# Designing a minibinder against bacterial ribonuclease P protein

This site on the protein component of bacterial ribonuclease P poses a problem of mixed chemistry. Hydrophobic side chains and an exposed strand edge lie among lysines and arginines, so a binder has to cover nonpolar surface while accommodating the charges around it.

Target sequence: MNPPSGVPSLFSFPKQQRLLRRPEFTRTMDNGTKIVTPYLVMIGRRSSGPTSRIGFIVSKKVGGAVTRNRVKRRLRELFRTLPDRPLGMDLVVIARGQAVGADYEALGQSFAMALGKVNQRLEREALRKAASTDS

Starting binder, 76 residues: QTAEEYVEEKVEDVMEYASLKPGSELDIFLKAENEEQREEYIAAIRKIAKKLGVDVEKDMKILEDAGNIEVILRFQ

The predicted pose of the binder on its target:
Amino acid sequence: MNPPSGVPSLFSFPKQQRLLRRPEFTRTMDNGTKIVTPYLVMIGRRSSGPTSRIGFIVSKKVGGAVTRNRVKRRLRELFRTLPDRPLGMDLVVIARGQAVGADYEALGQSFAMALGKVNQRLEREALRKAASTDS
Amino acid sequence: QTAEEYVEEKVEDVMEYASLKPGSELDIFLKAENEEQREEYIAAIRKIAKKLGVDVEKDMKILEDAGNIEVILRFQ
């Protein structure tokens, strides 16, 4: 199944993990917690459902189609092979130029760290909201 | 590439795809190799945050651990 127009690399995941349609991408990117690492930008928000969904963007400034597809494939594999797949998150991952030629382990460490911060932030928001509305 | 240009590039990579609306949080990770670079990165971060309209005294937080710098910007 091919990715939606303007949103590369959704096509190789199970449908329930694939990802964000155009309006969902916009909502996540505008309203999500934004983490920037040397290799990527990760944006995440709480999902409406129990499973996590992820979308990938690889800018044209990263390179030509072959290069962009390779980077996208590596990021997709990192998500697929997570030992503890995150639950209840909508995620967008944007590859930065430095992702080209990155060591896979370094890219994976960056990916995992960013995901951890998104989760941490969403948990803090939930606690803060509970505290401010507690009566 | 100057520290300012480096930090600006990170912010631009977000803003190409996402807006930084009120209520948004931006979390930026940097690695400084030495004290001089650390000082340069922090100065650049403060300058860029001000350009973005962030109150750096109230809405910016910097966390450091062994040359790793995490900067959290809250947009009001």

All structures and binding effects described here are computed, and none has been checked by experiment.

In the starting model, the binder's first strand pairs with the target's backbone at Lys34 and Val36. Its first helix lies across the target's Val41, Ile57 and Ile94, and the loop between helix and strand meets the target's Met29 and Asp30. Each variant makes one replacement in the incumbent, the best design so far, and is compared with it.

## E70V

Replacing Glu70 in the binder's third strand with valine is predicted to impair binding severely. The glutamate forms a salt bridge with the target's Lys117, whereas the valine variant has no reliably modeled binding position. Lost charge pairing or a poor fit of the branched side chain could contribute, but this result cannot separate them. The starting design remains the incumbent.

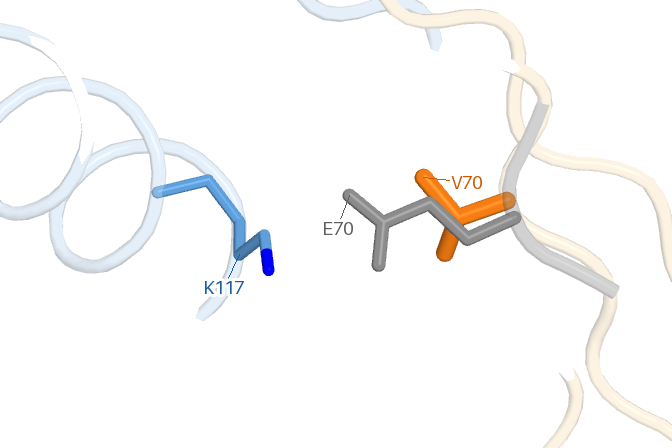
E70V beside the target's Lys117, with the variant laid onto the earlier design's pose, the old side chain in gray, the new one in orange and target residues in blue. The close-ups each come from a single predicted structure, whose polar contacts are dashed; a bond that most other predictions lack is treated as absent in the text.

## K21S

Serine in place of the binder's loop residue Lys21 leaves the ranking about level. The lysine rests against the target's Asp30 and pairs with its charge, while serine makes no consistent contact. The binder's Asp13 also stops packing against the target's Arg96. These interactions appear dispensable here, but removing them brings no gain, so Lys21 stays.

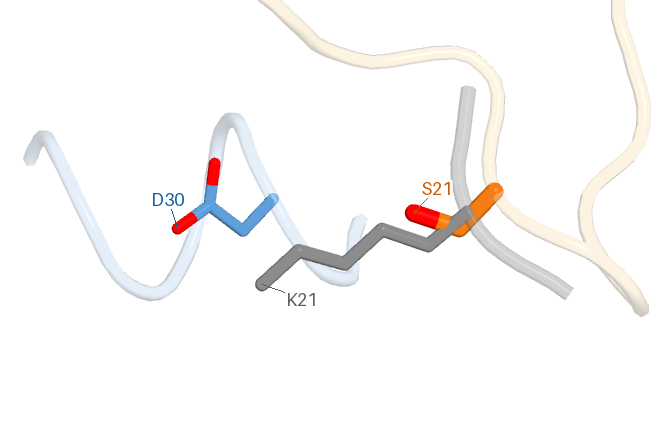
K21S and the target's Asp30.

## A18L

With leucine replacing Ala18 in the same loop, the variant ranks lower. Alanine fits against the target's Met29, and with leucine the complex cannot be modeled with confidence. A plausible reading is that the turn out of the helix leaves little room for a larger side chain, even a hydrophobic one. Ala18 is retained.

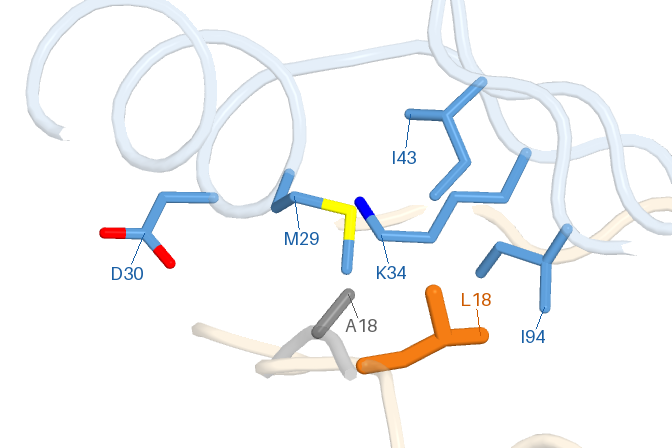
A18L with the target's Met29, Asp30, Lys34, Ile43 and Ile94.

## S19K

Changing the binder's loop residue Ser19 to lysine is predicted to improve binding. Serine hydrogen-bonds to the target's Asp30. Lysine makes a backbone hydrogen bond with that residue and also packs against it. The longer side chain probably helps by adding contact and placing positive charge near an acid, although this model shows no salt bridge. S19K is carried forward.

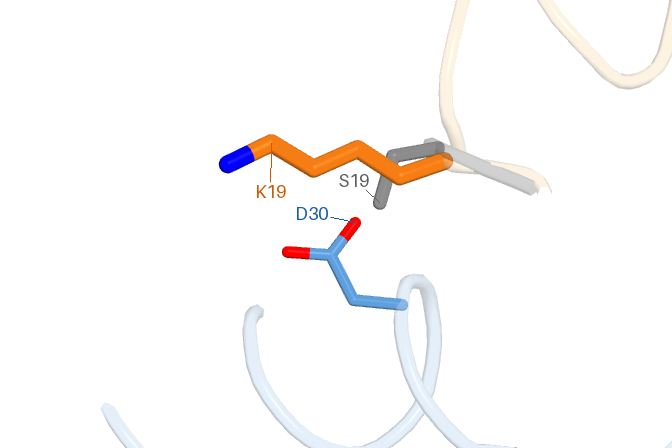
S19K next to the target's Asp30.

## S24Q

Glutamine at position 24, in the binder's first strand, ranks higher than serine. The serine only grazes the target's Lys34, whereas glutamine hydrogen-bonds to Lys34 and to the backbone of the target's Asp30. Its extra length seems to bring a polar group within reach of partners that serine misses. The incumbent now carries S19K and S24Q.

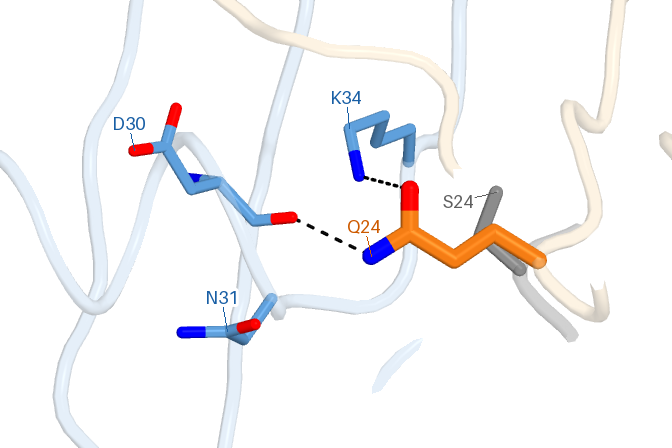
S24Q with the target's Asp30, Asn31 and Lys34.

## I28Q

Substituting glutamine for Ile28, further along that strand, drops the variant far down the ranking. Isoleucine lies against the target's Val36, and the glutamine variant yields no dependable pose. Isoleucine suits both a strand and a nonpolar neighbor, while an amide there might be buried without hydrogen-bond partners. The incumbent keeps Ile28.

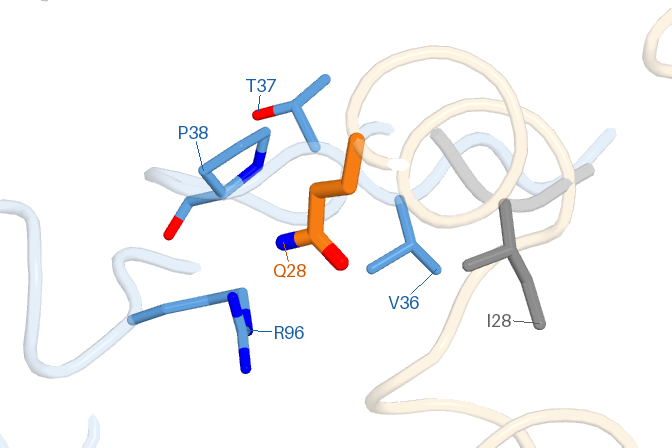
I28Q laid onto the earlier design's pose, with the target's Val36, Thr37, Pro38 and Arg96.

## K19N

Asparagine in place of the loop's Lys19 is predicted to impair binding sharply. In the incumbent's model, Lys19 contacts the target's Asp30 and makes a backbone hydrogen bond with the target's Lys34. With asparagine, the binder's placement becomes uncertain. Lost length and charge may matter, but serine also lacks both and supports a pose, so asparagine may additionally disturb the loop's shape. Lys19 stays.

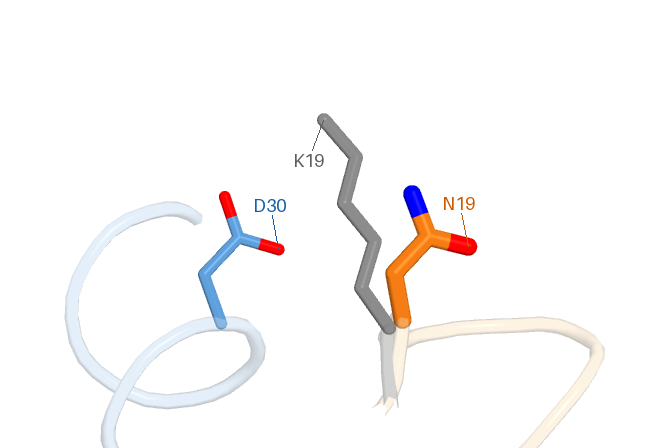
K19N beside the target's Asp30.

## Y6L

Exchanging Tyr6 in the binder's first helix for leucine gives a variant that ranks much lower. Tyrosine only brushes the target's Pro38 and Gln98, and leucine has no persistent target contact. Such a small change at the interface does not explain so large a drop. The incumbent is unchanged.

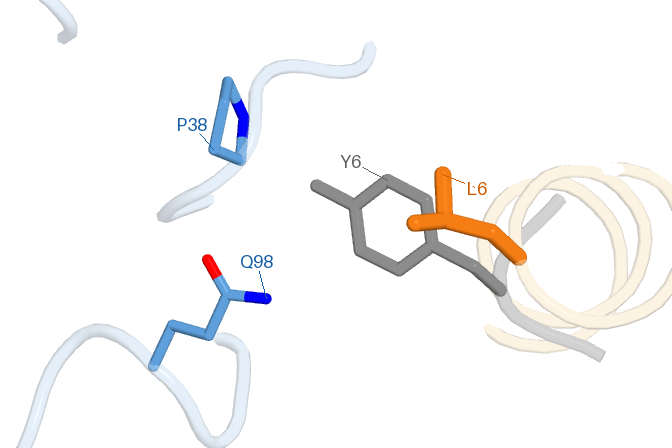
Y6L with the target's Pro38 and Gln98.

## K10L

Leucine at position 10, a helical turn further on, is predicted to improve binding greatly over lysine. The lysine touches the target's Val36 and hydrogen-bonds to the backbone of Thr37, but its positive charge sits close to the target's Arg96. Leucine gives up the hydrogen bond and packs against both Val36 and Arg96. The binder's Val14 also gains contact with Val36, and its Phe29 with Thr37.

The likely benefit combines relief of charge repulsion with better nonpolar packing, since the hydrocarbon part of an arginine can support a leucine. K10L joins S19K and S24Q in the incumbent.

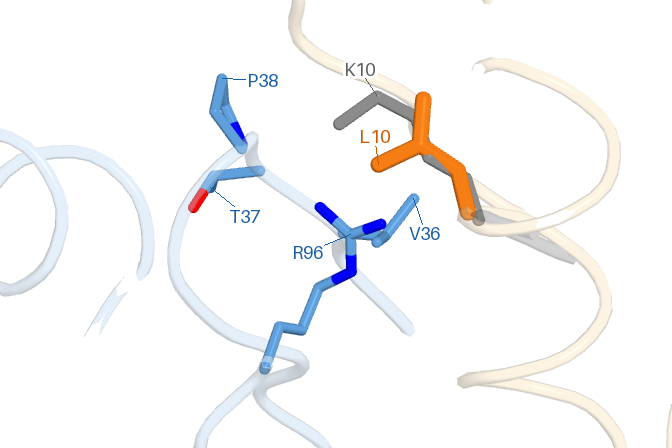
K10L among the target's Val36, Thr37, Pro38 and Arg96.

## D13L

Putting leucine in place of Asp13, in the same helix, lowers the ranking. Aspartate forms salt bridges with the target's Lys61 and Arg96, whereas leucine packs against Arg96 and Ile94. Elsewhere, the binder's Tyr6 gains contact with the target's Gln98 and its Leu26 with Val36, but the Val14 and Phe29 contacts that arrived with K10L disappear. Near these basic residues, added nonpolar contact apparently cannot repay the lost charge pairing. Asp13 is kept.

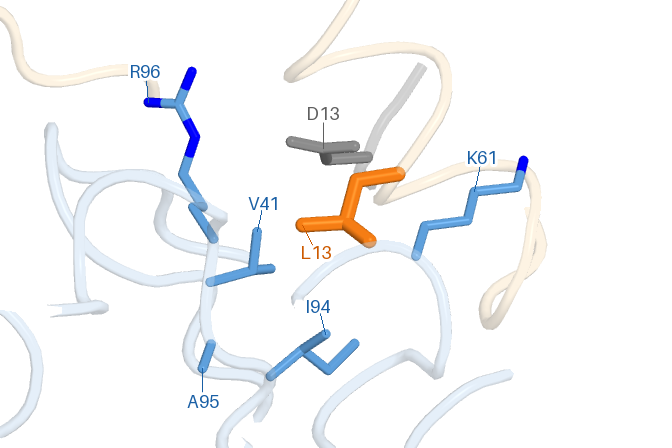
D13L with the target's Val41, Lys61, Ile94, Ala95 and Arg96.

## E70Q

Converting the third strand's Glu70 to glutamine has little predicted effect on binding. The salt bridge with the target's Lys117 gives way to a glancing contact, and the binder's Phe29 loses touch with the target's Thr37. The binder's Asp65 now pairs with Lys117, which may compensate. This incumbent evidently tolerates a neutral residue at position 70, though with no gain it retains Glu70.

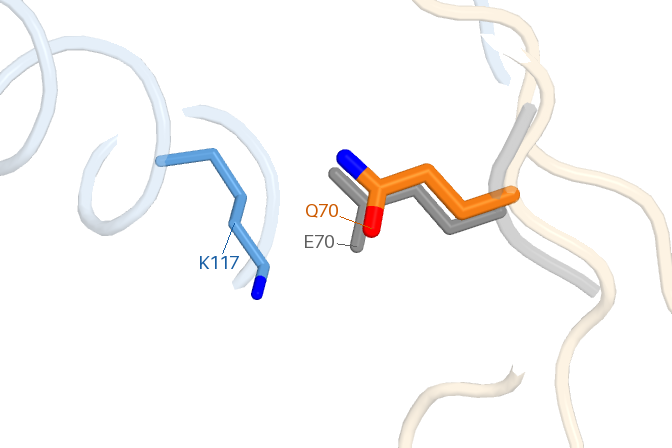
E70Q near the target's Lys117.

## Y17L

A leucine replacing Tyr17, at the end of the binder's first helix, ranks far lower. Tyrosine spans the target's Ile57 and Ile94, while leucine reaches only Ile94. The binder's Leu26 gains contact with the target's Val36, but Asp13 loses its packing on Arg96, Lys19 its salt bridge with Asp30, and Phe29 its contact with Thr37. The ring probably covers this patch, and helps seat the binder, in a way the smaller leucine cannot. Tyr17 remains.

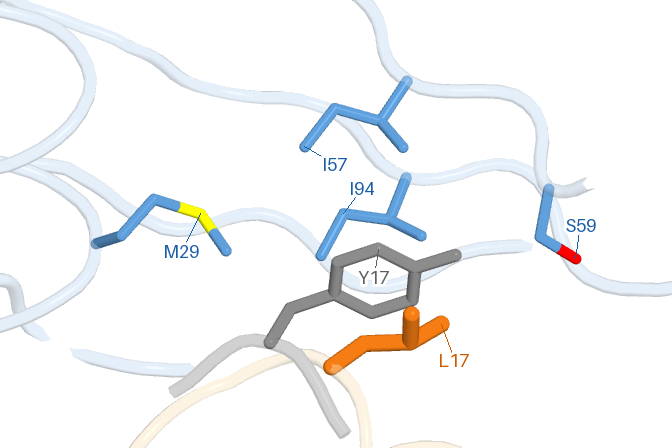
Y17L with the target's Met29, Ile57, Ser59 and Ile94.

## E70L

With leucine instead of Glu70 in the third strand, the ranking hardly moves. Leucine lies against the target's Lys117 without pairing with its charge, and the binder's Lys19 loses its packing and salt bridge with the target's Asp30. The incumbent keeps Glu70.

Since glutamine and leucine are both tolerated, charge loss alone is a poor explanation for the E70V result. Valine's branching next to the backbone could be responsible, or the starting design may be more sensitive than this incumbent.

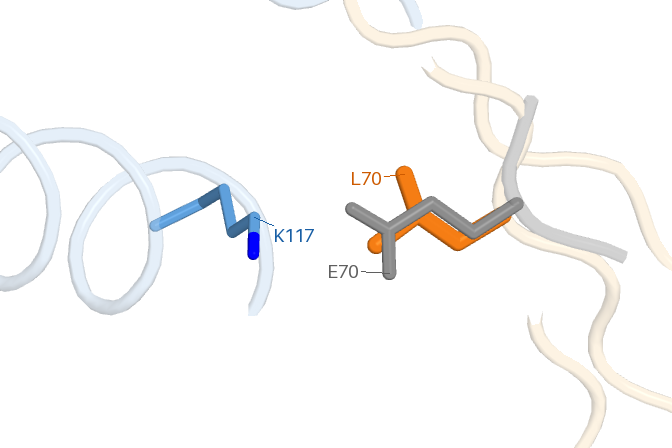
E70L beside the target's Lys117.

## F29V

Reducing Phe29 in the binder's first strand to valine leaves predicted binding essentially unchanged. Phenylalanine contacts the target's Ile35, Thr37, Met113 and Lys117. Valine keeps the contacts with Met113 and Lys117, along with the backbone hydrogen bonding to the target's Val36, and the binder's Glu70 now packs against Lys117. Strand pairing and modest nonpolar coverage appear sufficient here. The replacement is not adopted.

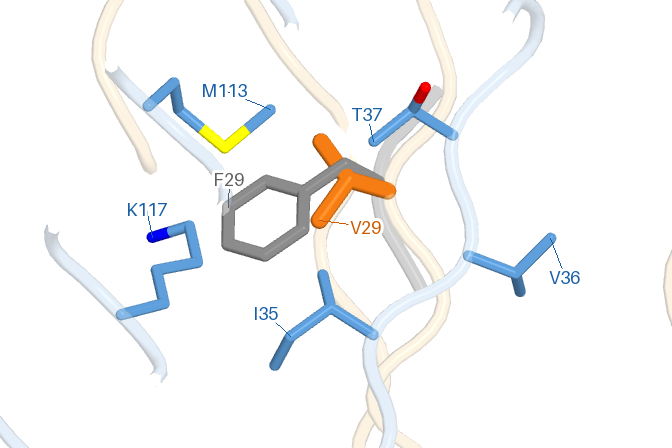
F29V with the target's Ile35, Val36, Thr37, Met113 and Lys117.

## Y6L with Leu10 present

Leucine replacing the first helix's Tyr6 ranks about the same as the current incumbent. Tyrosine skims the target's Pro38 and Gln98, and leucine skims only Gln98. The binder's Leu30 gains contact with Pro38, while its Phe29 loses contact with the target's Thr37. K10L is the only sequence difference from the earlier Y6L variant, which suggests that Leu10 makes the design less dependent on this peripheral tyrosine. Tyr6 is retained.

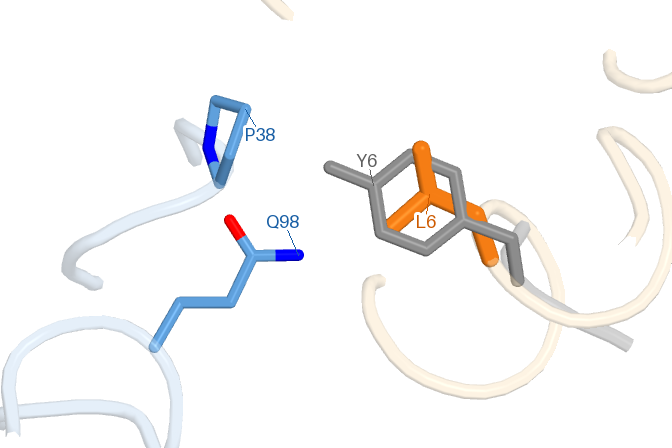
Y6L in the Leu10 design, with the target's Pro38 and Gln98.

## K19R

Swapping the loop's Lys19 for arginine makes no appreciable difference to the ranking. Arginine preserves the packing against the target's Asp30 and the backbone hydrogen bond with Lys34, but lacks the salt bridge that lysine makes with Asp30 in this incumbent. Taken with serine and asparagine, this suggests that a long, basic side chain suits the position even without a direct ion pair. Lys19 stays in place.

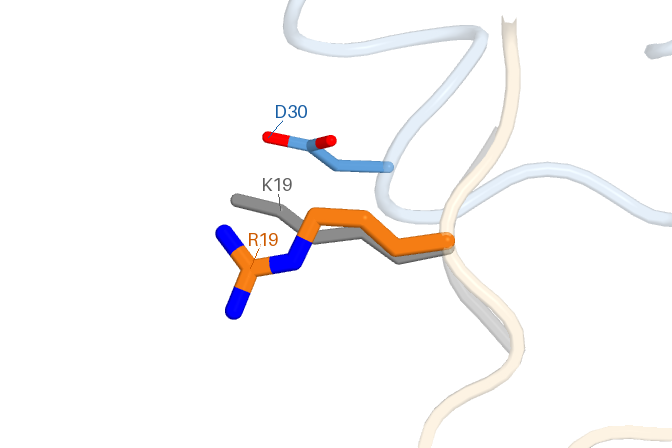
K19R next to the target's Asp30.

## E25Q

Glutamine replacing Glu25 in the binder's first strand is predicted to leave binding much as it is. Both residues lie against the target's Arg121, but only glutamate forms a salt bridge with it. The binder's Glu9 meanwhile gains a salt bridge with the target's Arg96. Either that offsets the loss or the pairing with Arg121 contributes little. Glu25 is kept.

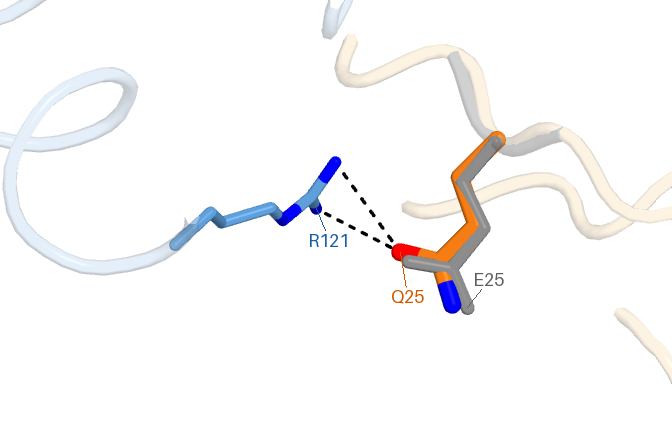
E25Q beside the target's Arg121.

## The resulting design

The best design carries K10L, S19K and S24Q. It ranks far higher than the starting binder, and its interface is modeled with confidence.

Final sequence: QTAEEYVEELVEDVMEYAKLKPGQELDIFLKAENEEQREEYIAAIRKIAKKLGVDVEKDMKILEDAGNIEVILRFQ

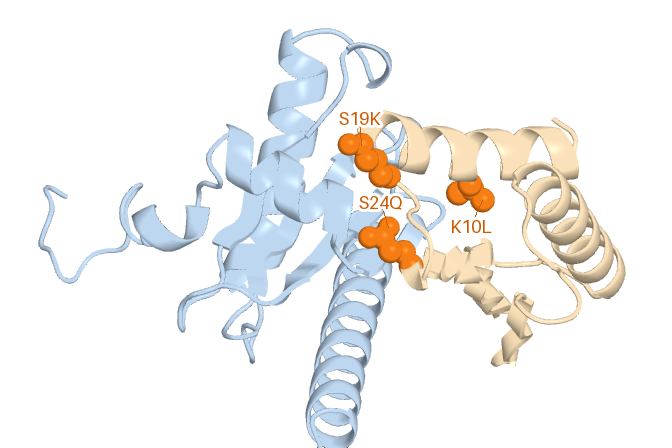
The whole final complex, with the target in pale blue, the binder in pale orange and the side chains that differ from the start as orange spheres.

## What this target wants from a binder

The predictions favor a nonpolar center built beside a strand that pairs with the target's Lys34 and Val36. On the binder, that means leucine at position 10 against the target's Val36 and Arg96, isoleucine at 28 against Val36, and a large ring such as Tyr17 across Ile57 and Ile94. Position 29 accepts either phenylalanine or valine.

Around this center, the models favor an acid at binder position 13, facing the target's Lys61 and Arg96. Near the target's Asp30 and Lys34, they prefer a small residue at 18, lysine or arginine at 19, and a polar side chain with glutamine's reach at 24. The charges at binder positions 21, 25 and 70 each appear dispensable in at least one background.

The predictions argue against positive charge at 10, a polar amide at 28, leucine at 13, 17 or 18, and asparagine at 19. Valine at 70 and leucine at 6 call for caution, since each ranks far lower in a design that still has Lys10. Y6L is tolerated once Leu10 is present, so a replacement's predicted effect is worth rechecking after the interface around it changes.